A nanobody against a bacterial nucleotidyltransferase domain

A leucine sits on a helix of the target, with a glycine one turn before it and a pair of alanines one turn after. Its neighbours on that face are so small that its greasy side chain is the landmark of the site, which also takes in a second helical stretch and several charged residues. The target is a bacterial polymerase beta nucleotidyltransferase domain-containing protein, and the binder is a nanobody of 118 residues. All structures and binding effects described here are computed predictions, not experimental results.

The target sequence is: MTSTIPTQAPQRFGLPEAAIGAIQLVMAAHPEVERAILYGSRAIGRQRPASDIDLTLIGAAITPGTMARIEAELDDLLLPWMIDLSRLADLSHPPLREHIERVGVVLYGREPSPAGTP

The starting nanobody is: QVQLQESGGGLVQAGGSLRLSCAASGTLSDLRVVGWYRQAPGKERELVAGIASDGGTSYADSVKSRFTISRDNAKNTVYLQMNSLKPEDTAVYYCAALSYINPSLIYWGQGTQVTVSS

Predicted structure:
């Protein structure tokens, strides 16, 4: 077999670029979110096509209301994968936190414009 | 239906500036968020800046302090001011939006080329 080389670029994390972009744009709608970290099987390249999208959010201003709105907006995208959403500050299980620290990939990050104090 | 049209791209020398415009066919208040993405040949599409309906802004680390996103509600236009341009900023720039009305749809512009020569 002489054609074992893939003919298209691999998708990031096994996801279409359109799906990644949609998730990023939802995060951009919420300035409280400073980072969204992808972890789990998709971060380490062991995903199956139907694997969940494991995301955890970083941001000191994120409230439970922020989390609920983001979850609803991600659901509204009607993506064919389940998104497992958490706030990093709420995760207390040490092996999970170690996994995220070791393999987590920044899927979305923001840096606000420098501005003077009003 | 929302249509987005980018303009303002072109050729500029390194260190120069460009301002991109994203004109929306509807009112900006119907849009939850407008984002600017860029995609260079052979690279993944990258969200570089976003502006939420409440005016909150966010920026990718790769463009921090050099790019500024803003909106003019009277003109139904979102701008991306790009300063201190580098050859690495060369890409097709796209605006994209999520709306409150059709929350599962991402509206994309057709893109505008930015080329930064060294």
């Amino acid at each position: 077999m002489t054609s074992t080389i893939p003919t298209q670029a691999p998708q990031r994390f096994g996801l279409p670029e359109a799906a990644i972009g949609a998730i990023q744009l939802v995060m951009a709608a919420h300035p409280e979110v400073e980072r969204a970290i992808l972890y789990g099987s998709r971060a380490i390249g062991r995903q199956r096509p139907a694997s969940d999208i494991d995301l955890t959010l970083i941001g000191a201003a994120i409230t439970p209301g922020t989390m609920a709105r983001i979850e609803a907006e991600l659901d509204d995208l009607l993506l064919p994968w389940m998104i497992d959403l958490s706030r990093l500050a709420d995760l207390s299980h040490p092996p999970l936190r170690e996994h995220i620290e070791r393999v987590g990939v920044v899927l979305y990050g923001r840096e606000p414009s420098p501005a003077g104090t009003p | 239906q929302v249509q987005l049209q980018e303009s303002g791209g072109g050729l500029v020398q390194a260190g120069g500036s460009l301002r991109l415009s994203c004109a929306a066919s509807g009112t900006l208040s119907d849009l939850r968020v407008v984002g600017w993405y860029r995609q260079a040949p052979g690279k993944e599409r990258e969200l570089v800046a976003g502006i939420a309906s409440d005016g909150g802004t966010s920026y990718a680390d790769s463009v921090k302090s050099r790019f500024t996103i803003s909106r003019d509600n009277a003109k139904n236009t979102v701008y991306l001011q790009m300063n201190s341009l580098k050859p690495e900023d060369t890409a097709v720039y796209y605006c994209a939006a999520l709306s409150y009305i059709n929350p599962s749809l991402i509206y994309w512009g057709q893109g505008t080329q930015v080329t930064v020569s060294s």

Numbering runs sequentially along each chain and follows no antibody scheme. The leucine is target L25, and the nanobody meets it with V33 from its first binding loop (CDR1), L98 from CDR3 and Y37 from the framework. CDR2 reaches target A29, Y108 and R110, while CDR3 also covers target A22 and D76 to L78. Each design makes one substitution in the template, meaning the best nanobody so far.

The first design, G35->Y in CDR1, is predicted to weaken binding greatly. The glycine only grazes target L25, and with tyrosine there the nanobody cannot be placed reliably. Glycine has no side chain, so a likely explanation is that there is no room for a large ring this close to the helix.

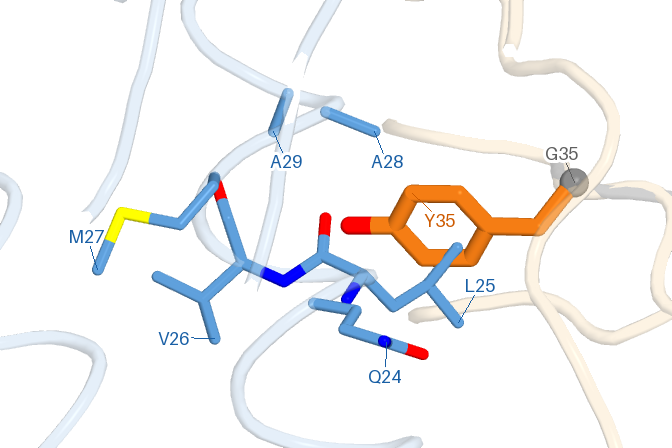
G35->Y laid onto the template's pose, with the old residue in gray, the new side chain in orange and target residues Q24 to A29 in blue. Only one of the repeated predictions is pictured each time, with dashes for its possible hydrogen bonds; the text follows the consensus of the predictions, so the two can differ.

For S58->D in CDR2, the predicted effect is strongly negative. The serine hydrogen bonds to target Y108 and rests against target R110, whereas the aspartate version has no dependable pose. An acid near an arginine looks attractive, but aspartate cannot donate a hydrogen bond as serine does, and its charge is costly to shield from water. Either could matter here.

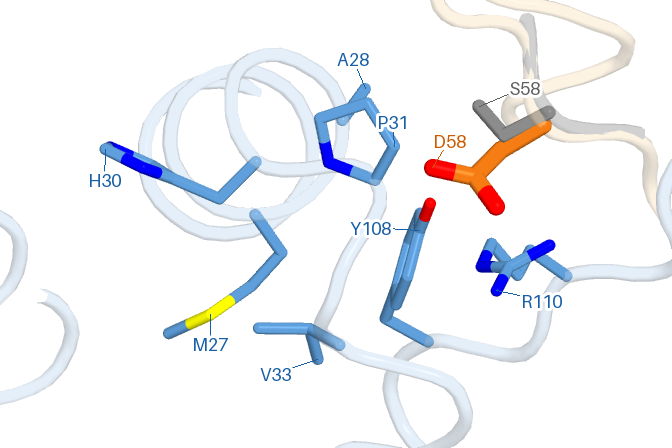
S58->D on the template's pose, with target residues including A28, Y108 and R110.

G50->D, also in CDR2, is predicted to weaken binding sharply. The glycine makes a glancing contact with target A28, and the variant yields no trustworthy complex. Aspartate probably brings both bulk and charge into a tight spot, where the alanine's methyl group offers it no partner.

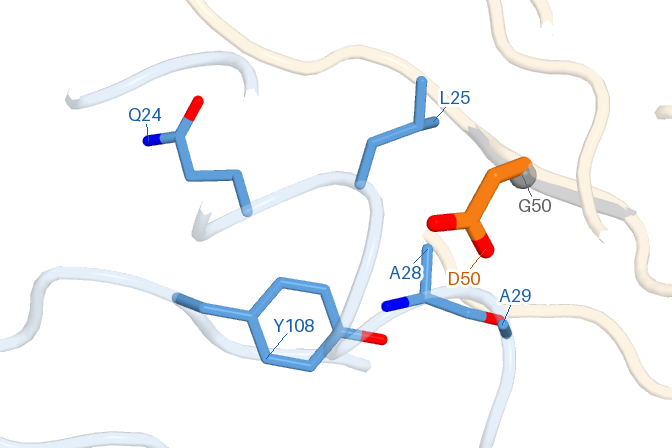
G50->D on the template's pose, near target Q24, L25, A28, A29 and Y108.

With S58->V, the predicted effect is negative. The nanobody adopts a different pose, in which the valine lies against target A22 and L77 instead of the serine's partners, Y108 and R110. Valine has no hydroxyl, so this result and the aspartate one together suggest that serine's small, neutral, hydrogen-bonding side chain helps set the nanobody's orientation.

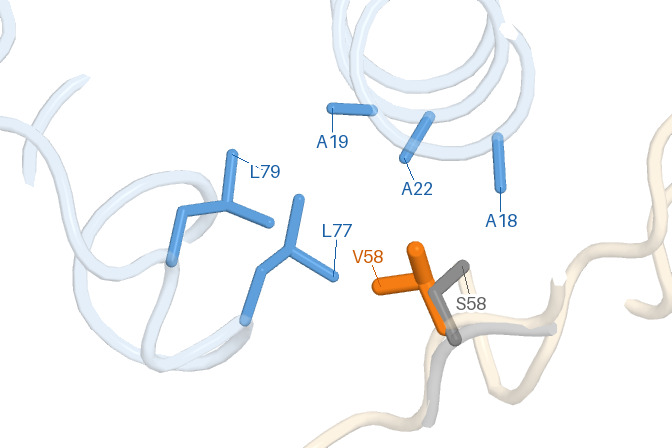
S58->V with the old binder laid onto the new pose, near target A18, A22 and L77.

The CDR3 substitution L98->I is predicted to strengthen binding. Leucine touches target L25, V26 and L77, while isoleucine keeps only L25 and V26, so the contacts alone do not explain the gain. Isoleucine is the same size but branches nearer the backbone, which may suit the local shape of CDR3. This design becomes the template.

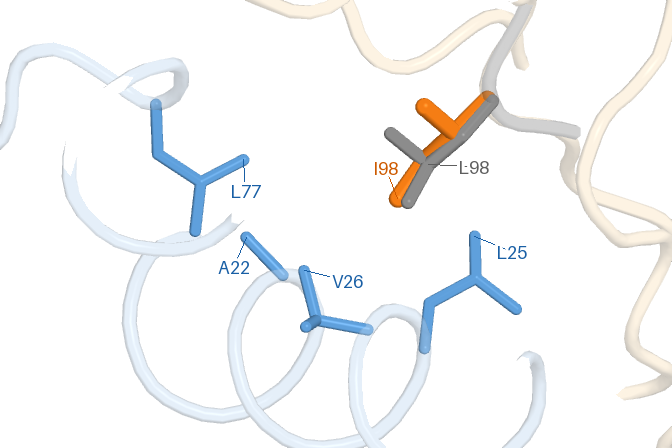
L98->I among target A22, L25, V26 and L77.

In CDR1, R32->Y has a large negative predicted effect. In the template, the arginine lies against target E73 and forms a salt bridge with it. Tyrosine still contacts E73, now with a hydrogen bond, and also touches target A29. Elsewhere, binder S58 and D61 gain hydrogen bonds to the target backbone at A28 and E111, and binder V33 loses contact with A28. The new contacts apparently do not repay the losses, of which the charge pair seems the most important.

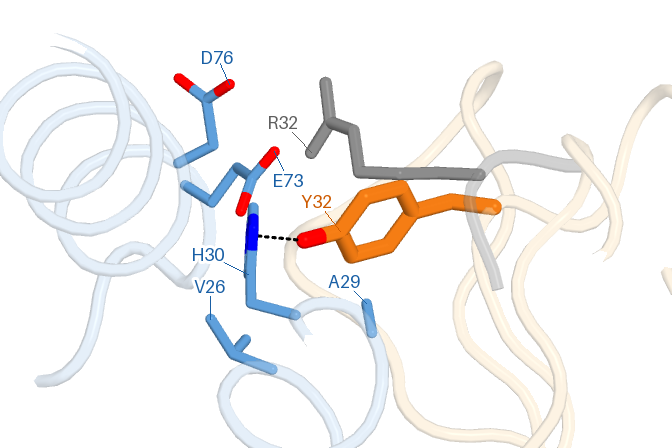
R32->Y beside target A29, H30, E73 and D76.

Predicted binding is much weaker after G56->F in CDR2. The glycine just brushes target P31, and the phenylalanine variant has no reliable placement. Aromatic rings often stack well on proline, but this loop may lack the space, or may need a backbone shape that only glycine adopts easily.

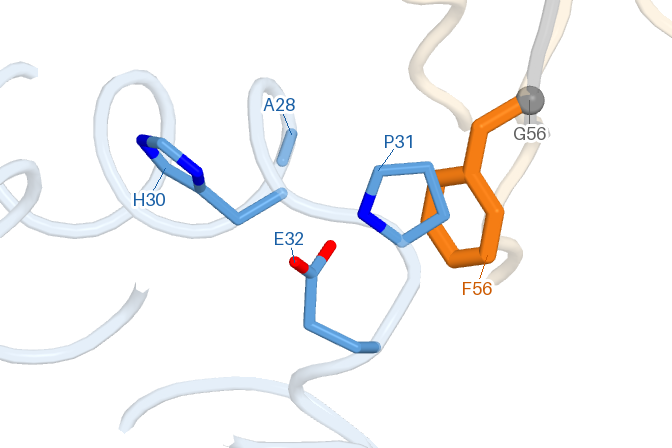
G56->F on the template's pose, with target A28, H30, P31 and E32.

P103->R in CDR3 is predicted to weaken binding substantially. Proline rests on target D76. Arginine instead forms a salt bridge with target E73, while coming close to the positive charge of target R69. The pose shifts: some new contacts appear, but binder R32, E44 and L47 lose their packing against target E73, R12 and Y108, respectively. The new arginine may be competing for an acid that R32 already uses.

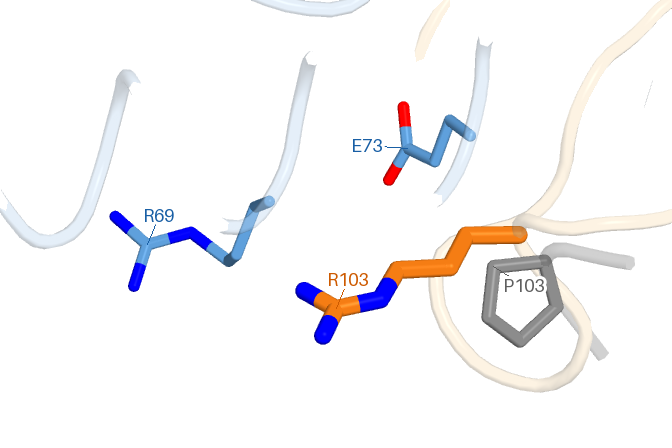
P103->R with the old binder laid onto the new pose, next to target R69 and E73.

The predicted effect of G56->W is strongly negative. The glycine's light contact with target P31 gives way to a complex too uncertain to interpret. This agrees with the phenylalanine result, although two bulky residues cannot tell us whether crowding or lost backbone freedom is responsible.

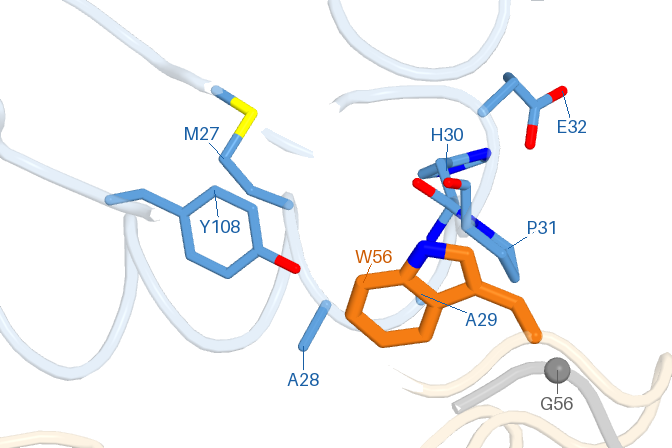
G56->W on the template's pose, with target M27 to E32 and Y108.

A52->N in CDR2 is predicted to strengthen binding greatly. Alanine simply sits against target A29. Asparagine keeps that contact and adds a hydrogen bond to the A29 backbone, while binder S58 gains one to the backbone of target A28. Near the end of a helix, backbone carbonyls often lack partners within the helix, which may be why an amide side chain suits this spot. The template now carries both I98 and N52.

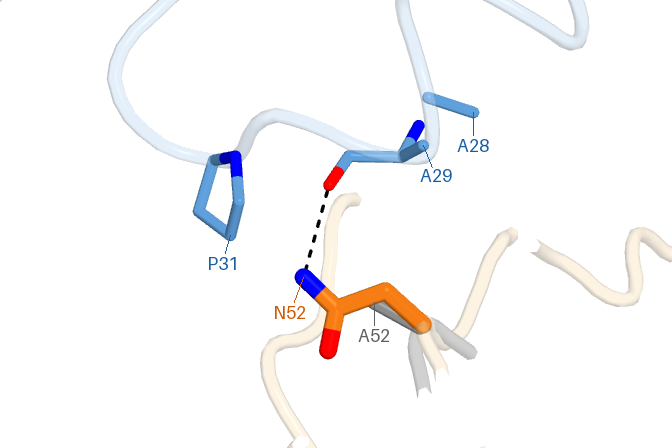
A52->N beside target A28, A29 and P31.

In CDR3, S104->K has a negative predicted effect. Serine contacts target L77 and L78, and lysine retains only L78. A long, charged side chain seems to fit less snugly against this pair of leucines.

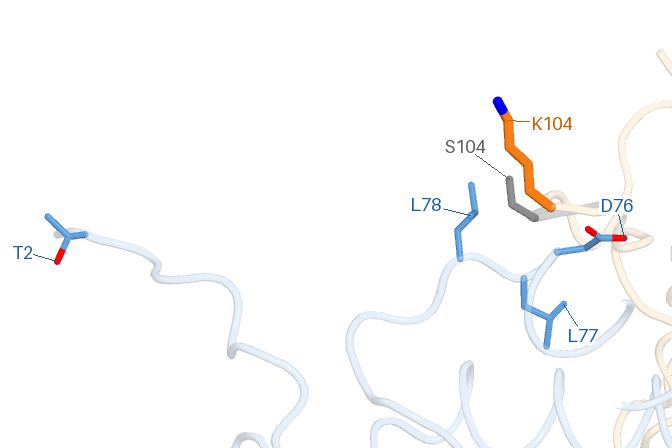
S104->K with target T2, D76, L77 and L78.

T57->S in CDR2 leaves predicted binding about the same. Both residues only skim target P31, so threonine's extra methyl group appears to contribute little. Binder D61 comes into contact with the like-charged target E111, with no evident net effect. The template keeps its threonine.

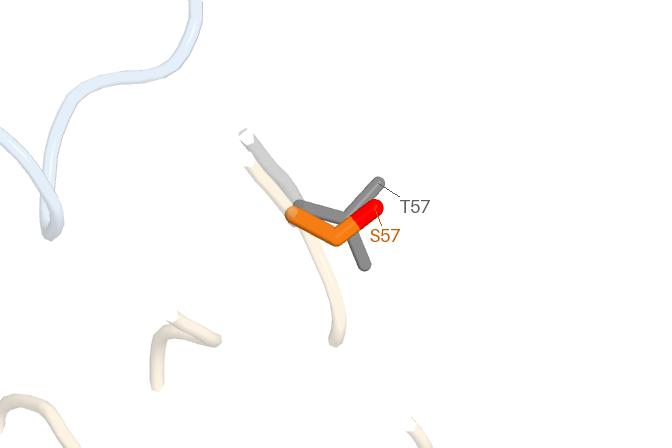
T57->S, with no target residue near enough to be drawn.

S104->P is predicted to weaken binding by a wide margin. The proline touches target D76 in place of L77 and L78, and its binder neighbour P103 loses its own contact with D76, though binder I106 picks up target L25. Two consecutive prolines restrict the backbone severely and may hold the loop in a less suitable shape.

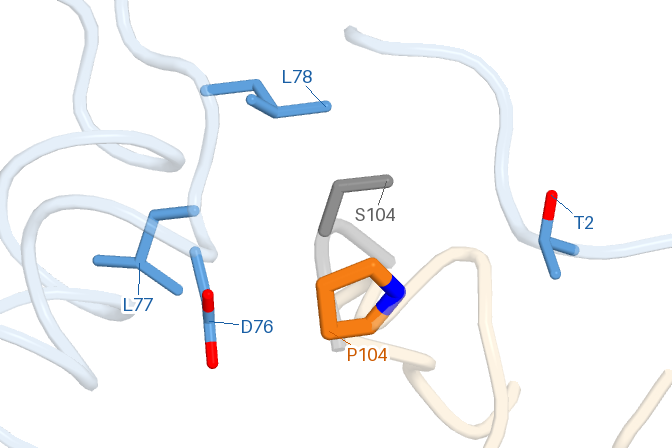
S104->P near target T2 and D76 to L78.

For I106->F in CDR3, the predicted effect is neutral. Isoleucine contacts target A22, while the larger ring spreads across A18, G21, A22 and L25, and the backbone of binder R45 gains a hydrogen bond to target R12. The position evidently has room for a bigger hydrophobic group, but a broader contact need not be a better one. The template stays as it is.

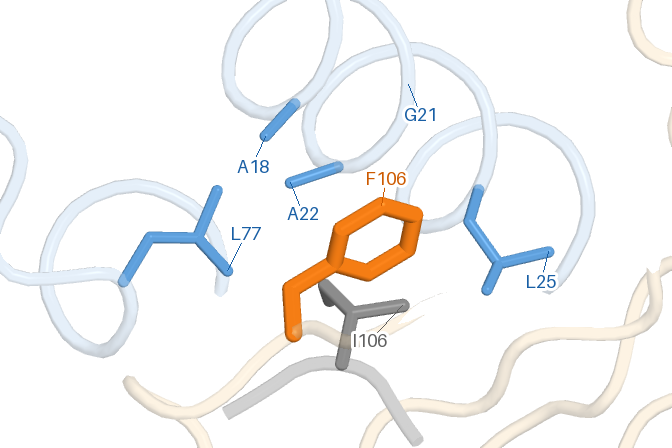
I106->F with target A18, G21, A22, L25 and L77.

At the same position, I106->K is predicted to weaken binding severely. Where isoleucine lies against target A22, lysine leaves the nanobody without a credible pose. Since phenylalanine is tolerated, the likelier problem is a charge on a nonpolar patch rather than size.

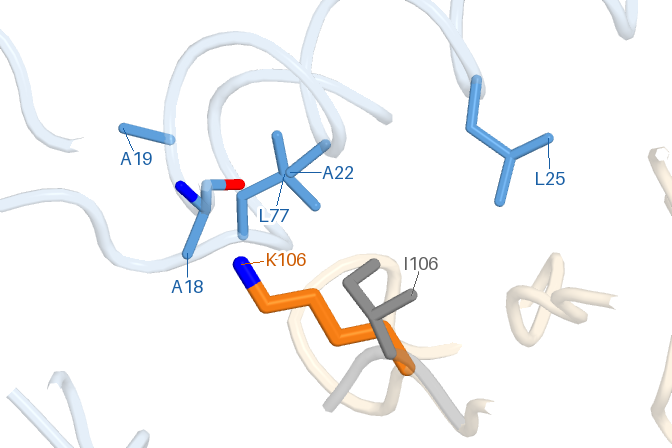
I106->K on the template's pose, with target A18, A19, A22, L25 and L77.

Predicted binding weakens with S104->G. Glycine makes a backbone-to-backbone hydrogen bond with target D76 but gives up the serine's contacts with target L77 and L78. Lysine, proline and glycine all lose L77, which suggests that this contact is part of what makes serine useful.

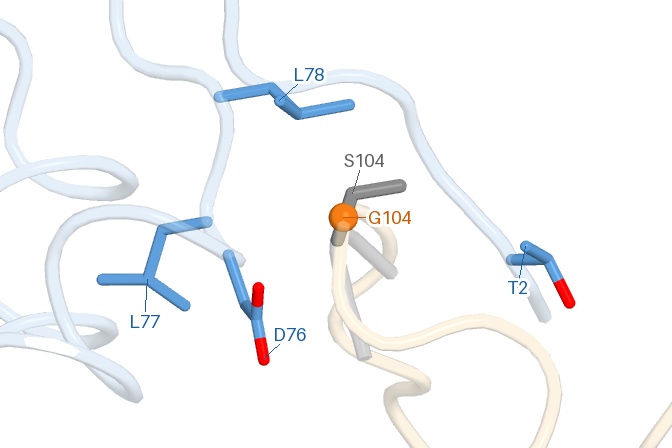
S104->G alongside target T2, D76, L77 and L78.

A96->V, at the base of CDR3, has a strongly negative predicted effect. Alanine hardly reaches target L25, whereas valine presses against it, and binder L47 now does too. More hydrophobic contact would normally look helpful, so the contacts do not account for the result. One possibility is that the branched side chain crowds the space around L25.

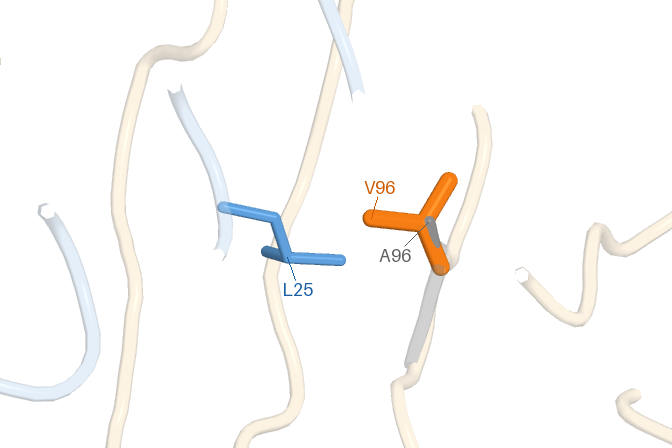
A96->V next to target L25.

The best design overall combines L98->I and A52->N. It is predicted to bind far more strongly than the starting nanobody, and its interface is modelled with confidence.

Its sequence is: QVQLQESGGGLVQAGGSLRLSCAASGTLSDLRVVGWYRQAPGKERELVAGINSDGGTSYADSVKSRFTISRDNAKNTVYLQMNSLKPEDTAVYYCAAISYINPSLIYWGQGTQVTVSS

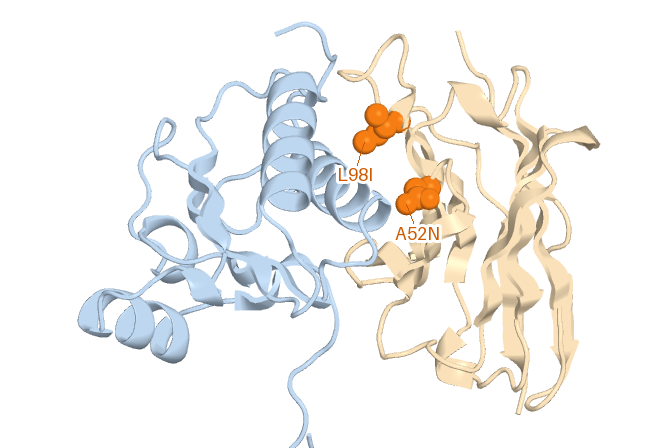
The final complex, with the target in pale blue, the nanobody in pale orange and the side chains from L98->I and A52->N as orange spheres.

The predictions favor a binder that surrounds target L25 with moderately sized hydrophobic side chains, valine at 33 and isoleucine at 98, and covers target A22 with a nonpolar residue at 106. They also favor neutral hydrogen-bond donors along that helix: binder Y37, N52 and S58 reach the target backbone at G21, A29 and A28, respectively, and S58 bonds to target Y108 as well. At the other part of the site, the preferred arrangement is arginine at 32 paired with target E73 and D76, proline at 103 against D76, and serine at 104 against L77 and L78.

The same predictions argue against added bulk at binder G35, G50, G56 and A96, where a faint contact may mean a close fit rather than an empty pocket. They also disfavor the charges tried at binder positions 50, 58, 103, 104 and 106. What they reward are modest changes that preserve the pose, such as a reshaped hydrophobic side chain or a new hydrogen bond to the target's backbone.